# Tuning a minibinder against a Clostridiaceae transporter

The binder covered a mostly helical face of its target, where nonpolar and aromatic side chains lay among charged ones, bordered by an acidic loop and the end of the chain. The target was a transporter from Clostridiaceae, possibly just one domain of it, and the binder had three helices and 88 residues.

Target sequence: MKKRFMIEQCRRLGIIHQEESEELKQEDELNSKWLIIHNDGHKELMNDFVKFLKSTDNEEKRVAKKWLKKSIKKSNDIIKKLDAKYNDFVNDEVMNQEDERIYHMNDGAICIAYTLINIIDKSKYISKLK

Starting binder: GYKKRIEFRKVMLKTAKKMLNDFHLYNVIEFLLIKVGQAIDSIKDDIDYVEKYLGDEEAKKILEEELKTAQDLYKELEEAKEEVLKRN

Here is the predicted structure of the unmutated complex.
């Protein structure tokens, strides 16, 4: 796995996610605000992943994927605690705004972490595409 | 609740469709497949819960319509992915 390739993929996705978030800010809609926070989850995880890649000389796919899988587990554990706290299926409870922010941040992190794992697995193939 | 998830997923799926139209790029399509695929799994979980524990046929019908919309977008994304792969 080439670190420069993965860092560039994070940069490209970051630009696209930022453009999406700027468009969503023009909408006066609550779920657009939550989707912006979901996109902030992408940014936070990608920033941490790039920092991790720069902190190690090991370019094995296994090492990067392990870091991403650990991050997925951490975010899933947070979401499971929130699901249990609010009993979401039965009572349709309204989550307080900070807990809802945490939920969407972590849901976004999971989404992009799986995306990056897929990009790692296909990195040689993807490097030939524009 | 599932009603709240339906409203959020509507915004997310609309935005995913727009991103596909704006950015016909392989890595964007792969990202959207993950995002829409997770939404499909979430909708299926909601349908299962509503069916088994609430018995609310009207809610189930609404969720099944949402599932169809998400699955159609997923198929569109798969076709777009194959189109990009054939160009290269």
């Amino acid at each position: 796995m080439k670190k420069r390739f993965m860092i560039e993929q994070c940069r490209r996705l970051g630009i696209i996610h930022q453009e999406e978030s700027e468009e969503l800010k023009q909408e006066d809609e609550l779920n657009s605000k939550w989707l912006i926070i979901h996109n902030d989850g992408h940014k936070e995880l990608m920033n941490d992943f790039v920092k991790f890649l720069k902190s190690t000389d090991n370019e094995e796919k296994r090492v990067a994927k392990k870091w991403l899988k650990k991050s997925i587990k951490k975010s899933n554990d947070i979401i499971k605690k929130l699901d249990a706290k609010y009993n979401d299926f039965v009572n349709d409870e309204v989550m307080n705004q900070e807990d809802e922010r945490i939920y969407h941040m972590n849901d976004g992190a999971i989404c992009i972490a799986y995306t990056l794992i897929n990009i790692i697995d296909k990195s040689k193939y993807i490097s030939k595409l524009k | 609740g599932y009603k709240k998830r339906i409203e959020f997923r509507k915004v997310m799926l609309k935005t995913a469709k727009k991103m596909l139209n704006d950015f016909h790029l392989y890595n964007v399509i792969e990202f959207l497949l993950i995002k829409v695929g997770q939404a499909i799994d979430s909708i299926k979980d909601d349908i299962d819960y509503v069916e088994k524990y609430l018995g609310d046929e009207e809610a189930k019908k609404i969720l099944e319509e949402e599932l169809k919309t998400a699955q159609d977008l997923y198929k569109e994304l798969e076709e777009a992915k194959e189109e990009v792969l054939k160009r290269n």

All structures and binding effects here came from computational prediction, not from experiments. In each round, a script made changes to the template, meaning the best design so far.

## The first helix and the middle of the second

Round 1 combined Val11Phe, Thr15Gln and Asp46Asn. Val11 had touched the target's Asn31, Thr15 its Glu20 and Leu35, and Asp46 had grazed its Phe89. The design ranked higher and became the template. Phe11 spread across the target's Leu24, Glu29, Asn31, Ser32 and Leu35, Gln15 kept to Leu35, and Asn46 had no lasting partner. The ring's wider coverage may have helped, though the changes were not tested separately.

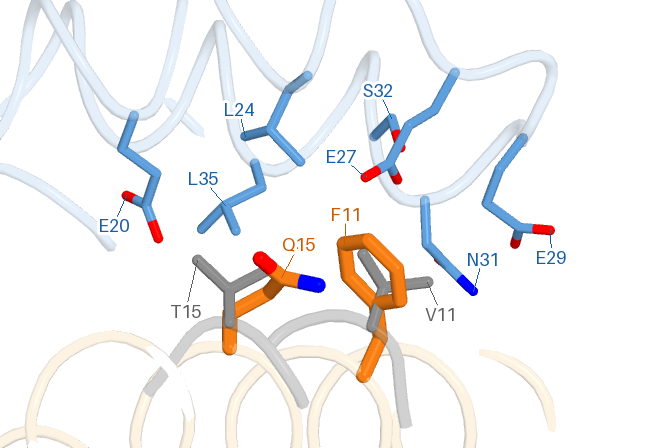
Val11Phe and Thr15Gln near the target's Leu24, Asn31 and Leu35, with old side chains gray, new ones orange and target residues blue. The close-ups each come from a single predicted structure, whose polar contacts are dashed; a bond that most other predictions lack is treated as absent in the text.

Round 2 tried Gln38Glu, where the glutamine had rested against the target's Cys111. This was predicted to impair binding and was dropped. Glu38 only brushed the target's Tyr114, and its negative charge may have been unwelcome near the target's Asp107.

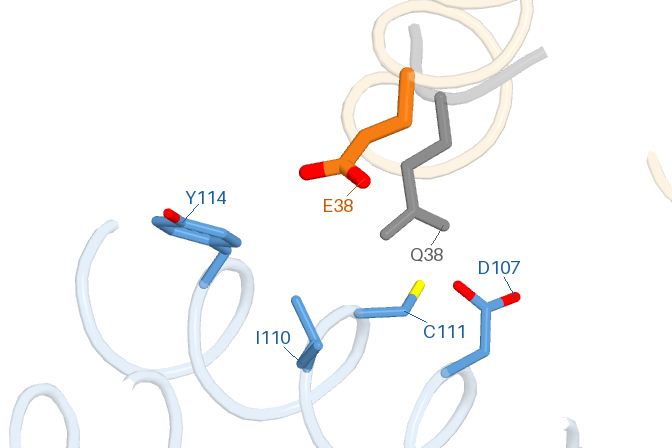
Gln38Glu with the target's Asp107, Ile110, Cys111 and Tyr114.

Round 3 paired Phe23Met with Ile34Met. Phe23 had lain against the target's Ile16, and Ile34 against its Cys111, Tyr114 and Thr115. The pair ranked lower. Met23 kept its partner, but Met34 lost Cys111. Although the binder's Gln38 gained hydrogen bonds to the target's Asp107, the flexible methionines perhaps fitted less snugly.

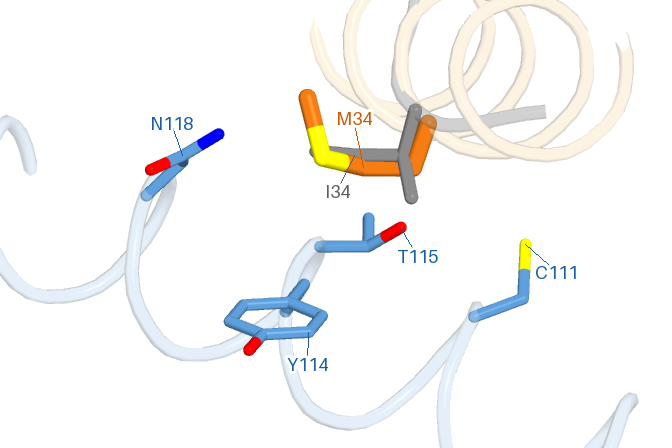
Ile34Met with the target's Cys111, Tyr114 and Thr115.

In round 4, Ile34Val alone shortened the side chain facing the target's Cys111, Tyr114 and Thr115. It was predicted to boost binding and was carried forward. Valine kept the same partners, so the contacts offered no clear explanation; a compact side chain may simply have sat more easily there.

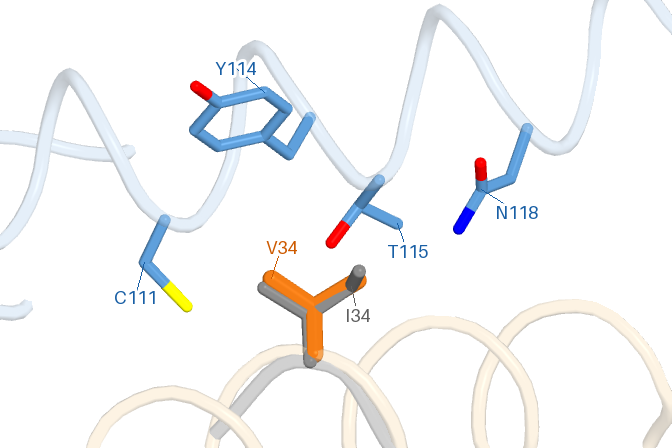
Ile34Val with the target's Cys111, Tyr114 and Thr115.

## The amino terminus and the patch around the target's Leu35

Round 5 introduced Gly1Lys, at a residue that had skimmed the target's Asp92 and Glu93. The ranking held level, so the template stayed. Lys1 hydrogen-bonded to the target's Asn87, but such an exposed bond probably competed with water.

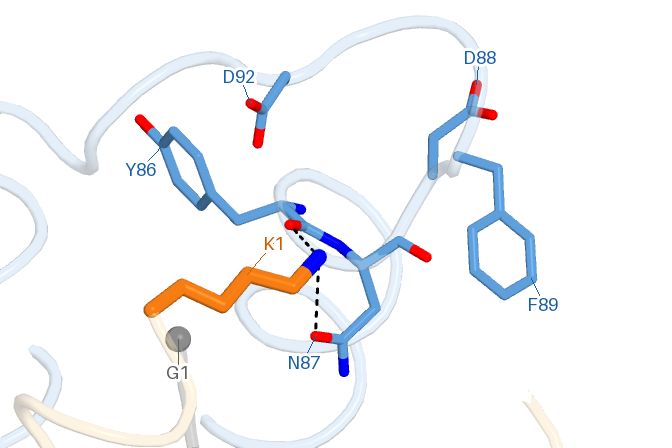
Gly1Lys with the target's Asn87, Asp88 and Asp92.

Round 6 made Phe11Val and Gln15Ser. The ring had covered the target's Leu24, Asn31, Ser32 and Leu35, with the glutamine also on Leu35. Predicted binding hardly moved. Val11 reached only Asn31, while Ser15 hydrogen-bonded to the target's Glu20 and the binder's Met12 settled onto Leu35. These gains may have offset the lost ring.

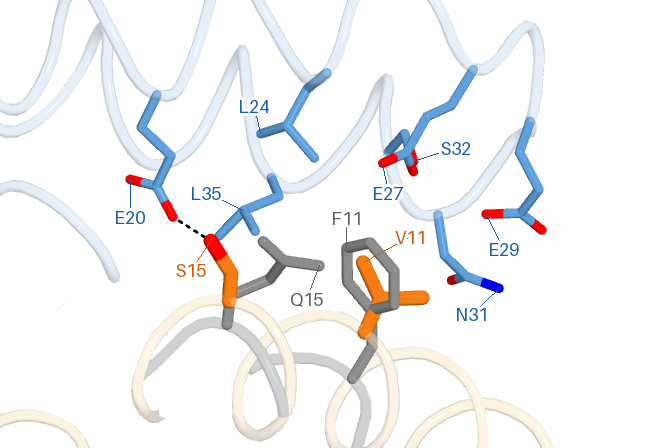
Phe11Val and Gln15Ser with the target's Glu20, Leu24, Asn31 and Leu35.

Met12Phe, in round 7, replaced a side chain in faint contact with the target's Leu35 and His38. It was expected to hurt binding and was discarded. Phe12 pressed against both residues, so the added contact did not account for the result; the rigid ring may have crowded them.

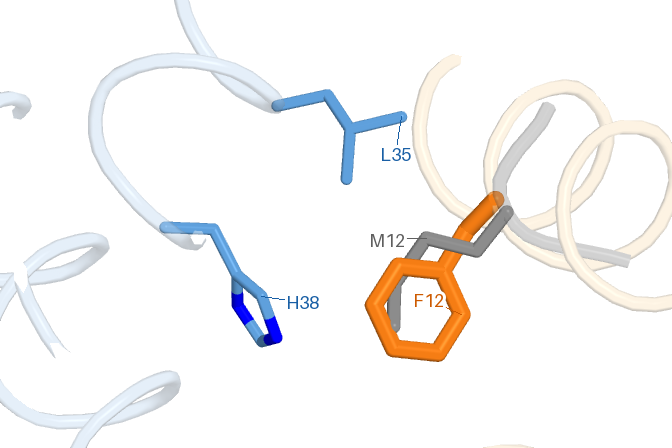
Met12Phe with the target's Leu35 and His38.

Round 8 combined Arg5Ala and Phe31Met. Arg5 had formed a salt bridge with the target's Glu100 and leaned on its Tyr103, while Phe31 had met its His17, His42, Cys111 and Ile112. The design ranked about the same and was not kept. Ala5 lost contact, Met31 lay against the target's His17, Ile112 and Thr115, and the binder's Lys35 hydrogen-bonded to the target's His38. Neither original side chain appeared indispensable.

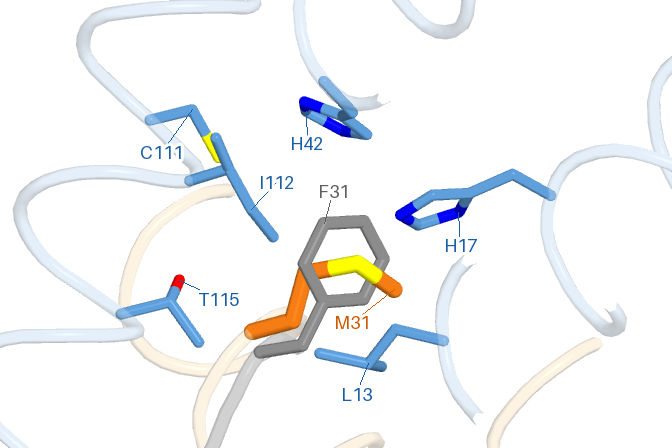
Phe31Met with the target's His17, His42, Cys111, Ile112 and Thr115.

Round 9 brought Arg5Met, Phe8Met and Phe11Met. Arg5 had held the target's Glu100 and Tyr103, Phe8 its Asn31, Trp34, Leu35 and His104, and Phe11 the neighboring patch from Leu24 to Leu35. This design ranked far lower. The binder shifted, leaving Met5 on the target's Asp88 and Phe89, Met8 on only His104, and Met11 on only Asn31. Losing both rings and the salt bridge together probably loosened the first helix.

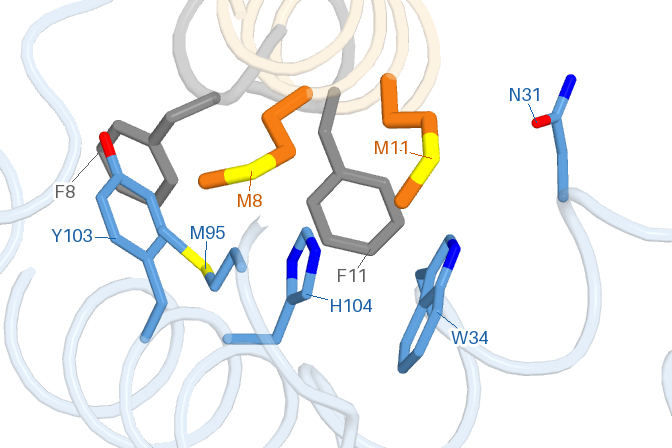
Phe8Met and Phe11Met near the target's Asn31, Trp34 and His104, with the old binder laid onto the new pose.

Round 10 tested Tyr2Phe, where the tyrosine had lightly touched the target's Phe89 and Asp92. The prediction was essentially unchanged. Phe2 sat more firmly against Phe89, but the missing hydroxyl apparently mattered little.

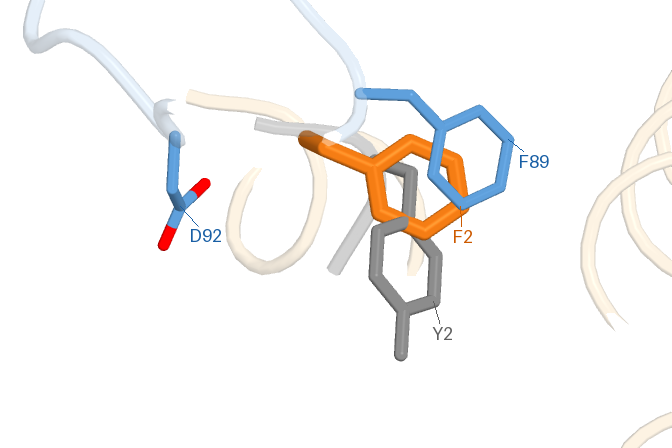
Tyr2Phe with the target's Phe89 and Asp92.

Round 11 joined Gly1Tyr to Phe8Met. Gly1 had been loosely beside the target's Asp92 and Glu93, and Phe8 against its Asn31, Trp34, Leu35 and His104. Together they were predicted to diminish binding, and the template stood. Tyr1 reached the target's Asp88 and Met95, and Met8 kept the ring's partners. Phe8Met had also featured in round 9, hinting that a flat ring suited this site better, although neither round isolated it.

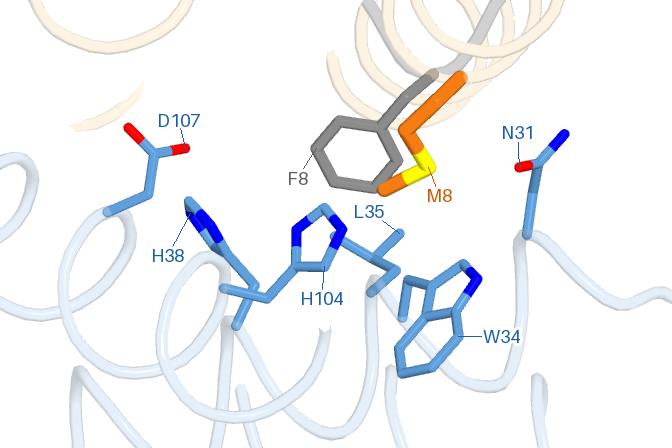
Phe8Met with the target's Asn31, Trp34, Leu35 and His104.

## The edges of the interface

Round 12 made Lys3Asn, Arg9Lys and Leu25Phe. Lys3 had grazed the target's Asp92, Leu25 its Ile16, and Arg9 had lacked a stable partner. No real change in binding was predicted. Asn3 and Lys9 made no consistent contact and Phe25 still only brushed Ile16, so these positions probably contributed little in this pose.

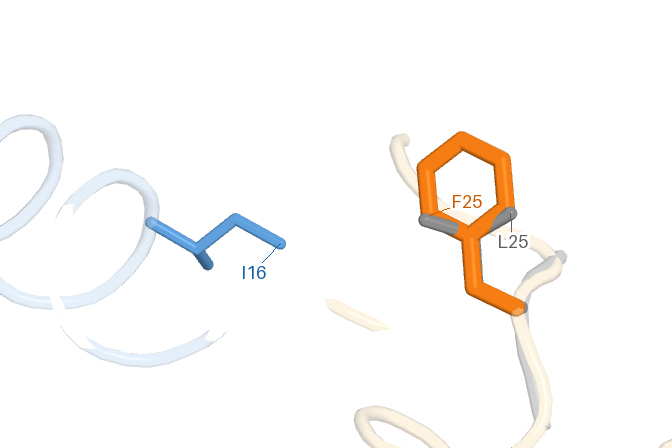
Leu25Phe with the target's Ile16.

Round 13 tried Glu7Pro, Phe23Leu and Tyr26Leu. Glu7 had skimmed the target's Asn31, Phe23 had covered its Ile16, and Tyr26 its Lys122 and Ile126. The result ranked alongside the template without replacing it. Pro7 stayed marginal, Leu23 kept Ile16, and Leu26 met the target's Ile126 and Leu129. Leucine seemingly supplied enough nonpolar surface at both sites.

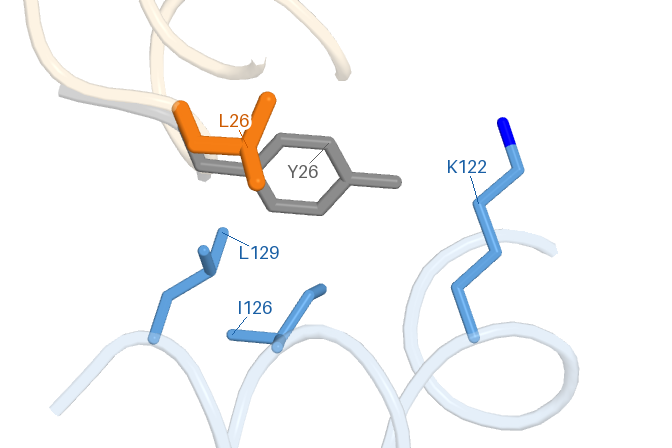
Tyr26Leu with the target's Lys122, Ile126 and Leu129.

In round 14, Tyr2Phe returned with Met12Ala and Leu85Ala. Tyr2 had been just within reach of the target's Phe89 and Asp92, Met12 of its Leu35 and His38, while Leu85 had rested on its Tyr125. The set was expected neither to help nor to hurt. Phe2 again met Phe89, Ala12 lost contact, and Ala85 barely reached the target's Tyr125 and Leu129. The binder's Tyr26 picked up Tyr125, perhaps compensating.

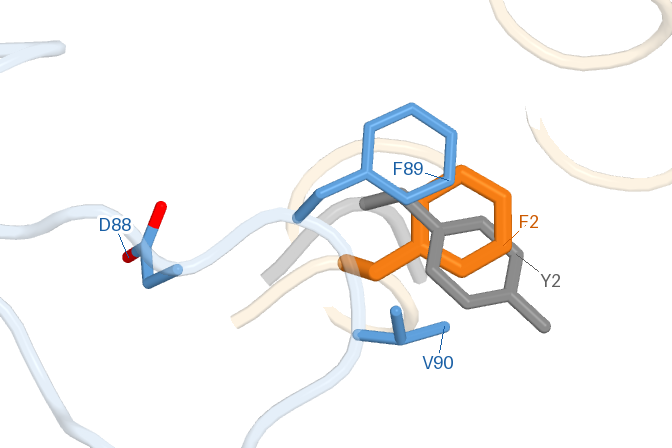
Tyr2Phe with the target's Asp88, Phe89 and Val90.

Round 15 paired Gln15Tyr with Tyr49Asp. Gln15 had touched the target's Leu35, and Tyr49 had grazed its Val90. The ranking was similar, and the template was retained. Tyr15 covered the target's Glu20, Leu24 and Leu35 and hydrogen-bonded to its Glu27, while Asp49 lay against its Phe89. The extra contacts brought no net gain, possibly because a charge beside that ring carried a cost.

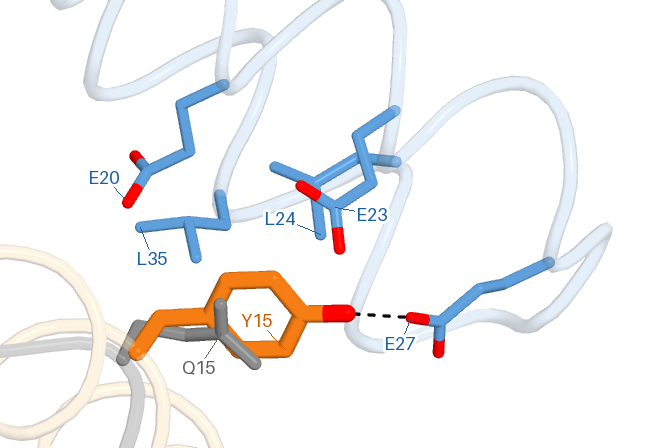
Gln15Tyr with the target's Glu20, Leu24, Glu27 and Leu35.

## The second helix and its neighbors

Round 16 combined Asn27Phe and Phe31Tyr. Asn27 had hydrogen-bonded to the target's Gln9 and touched its Leu13; Phe31 had faced its His17, His42, Cys111 and Ile112. The pair was predicted to improve binding and became the template. The binder moved, placing Phe27 against the target's Thr115, Asn118, Ile119 and Ile126. Tyr31 lay along the target's Ile110, Cys111 and Tyr114 and hydrogen-bonded to the side chain and backbone of its Asp107. The binder's amino terminus also gained backbone hydrogen bonds to the target's Asp88, Asn91 and Asp92. Nonpolar burial and a satisfied hydroxyl plausibly worked together, but their shares could not be separated.

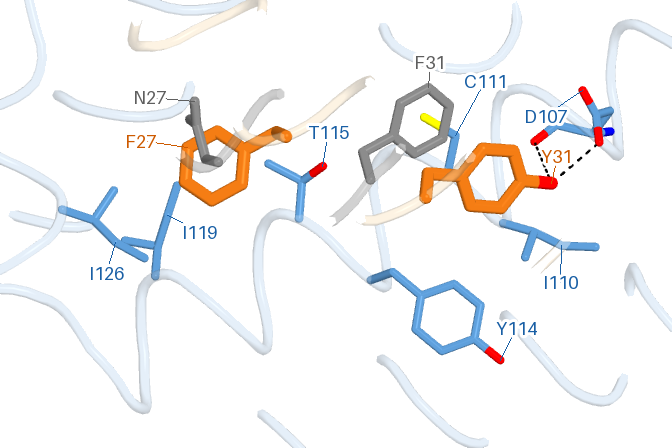
Asn27Phe and Phe31Tyr near the target's Asp107, Tyr114, Ile119 and Ile126, with the old binder laid onto the new pose.

Round 17 made Asp22Met, at a residue that had touched the target's Lys130 and shared a backbone hydrogen bond with it. The design ranked lower and was set aside. The pose shifted, Met22 merely grazed the target's Glu23, and the binder's amino-terminal bonds to the target's Asp88, Asn91 and Asp92 disappeared. Aspartate, which often caps the start of a helix, may have held the local backbone in place.

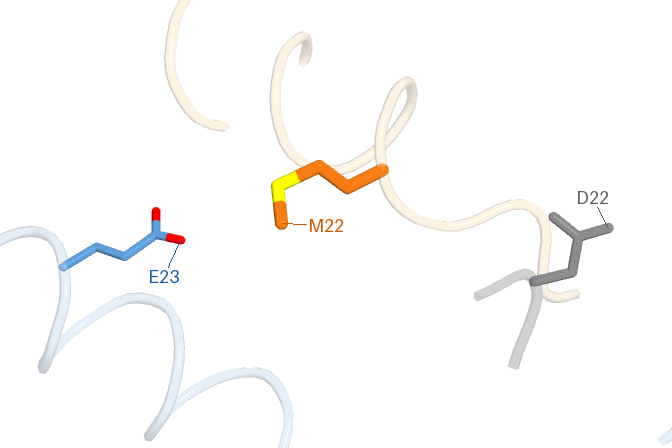
Asp22Met near the target's Glu23, with the old binder laid onto the new pose.

Round 18 tested Phe11Ile with Glu30Ala. Phe11 had spanned the target's Leu24, Glu29, Asn31, Ser32 and Leu35, whereas Glu30 had only brushed its Asn118. The pair was predicted to impair binding severely. Ile11 kept just Asn31, Ala30 skimmed the target's Thr115, and the binder shifted, losing amino-terminal hydrogen bonds. The missing ring was the likelier cause, though round 6 had tolerated valine there in an earlier template with a different companion change.

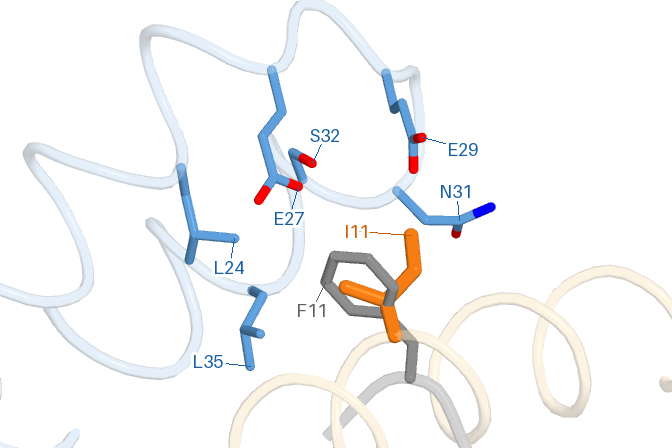
Phe11Ile with the target's Leu24, Glu29, Asn31, Ser32 and Leu35.

## What the target wanted

The best design came from round 16 and carried Val11Phe, Thr15Gln, Asn27Phe, Phe31Tyr, Ile34Val and Asp46Asn. It ranked far higher than the start, with a confidently predicted interface.

Final binder: GYKKRIEFRKFMLKQAKKMLNDFHLYFVIEYLLVKVGQAIDSIKDNIDYVEKYLGDEEAKKILEEELKTAQDLYKELEEAKEEVLKRN

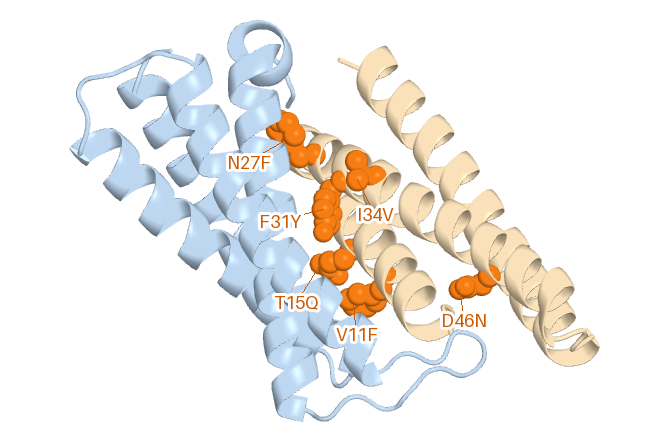
The final complex, with the target pale blue, the binder pale orange and side chains that differ from the start as orange spheres.

The predictions favored aromatic rings at binder positions 8 and 11, over the target's patch around Asn31 and Leu35. On the second helix, they favored Phe27 against the target's Ile119 and Ile126, together with Tyr31 bonding to its Asp107. Compact valine was preferred at binder position 34, as was aspartate at 22 beside the target's Lys130. In the final model, the binder's amino-terminal backbone gripped the target's acidic loop, and its Lys4 and Arg5 paired with the target's Glu100.

The predictions disfavored phenylalanine at binder position 12, glutamate at 38, methionine at 22, and most of all the combinations that removed Phe11 along with Phe8 and Arg5, or with Glu30. Extra contacts at the margins generally brought no predicted benefit.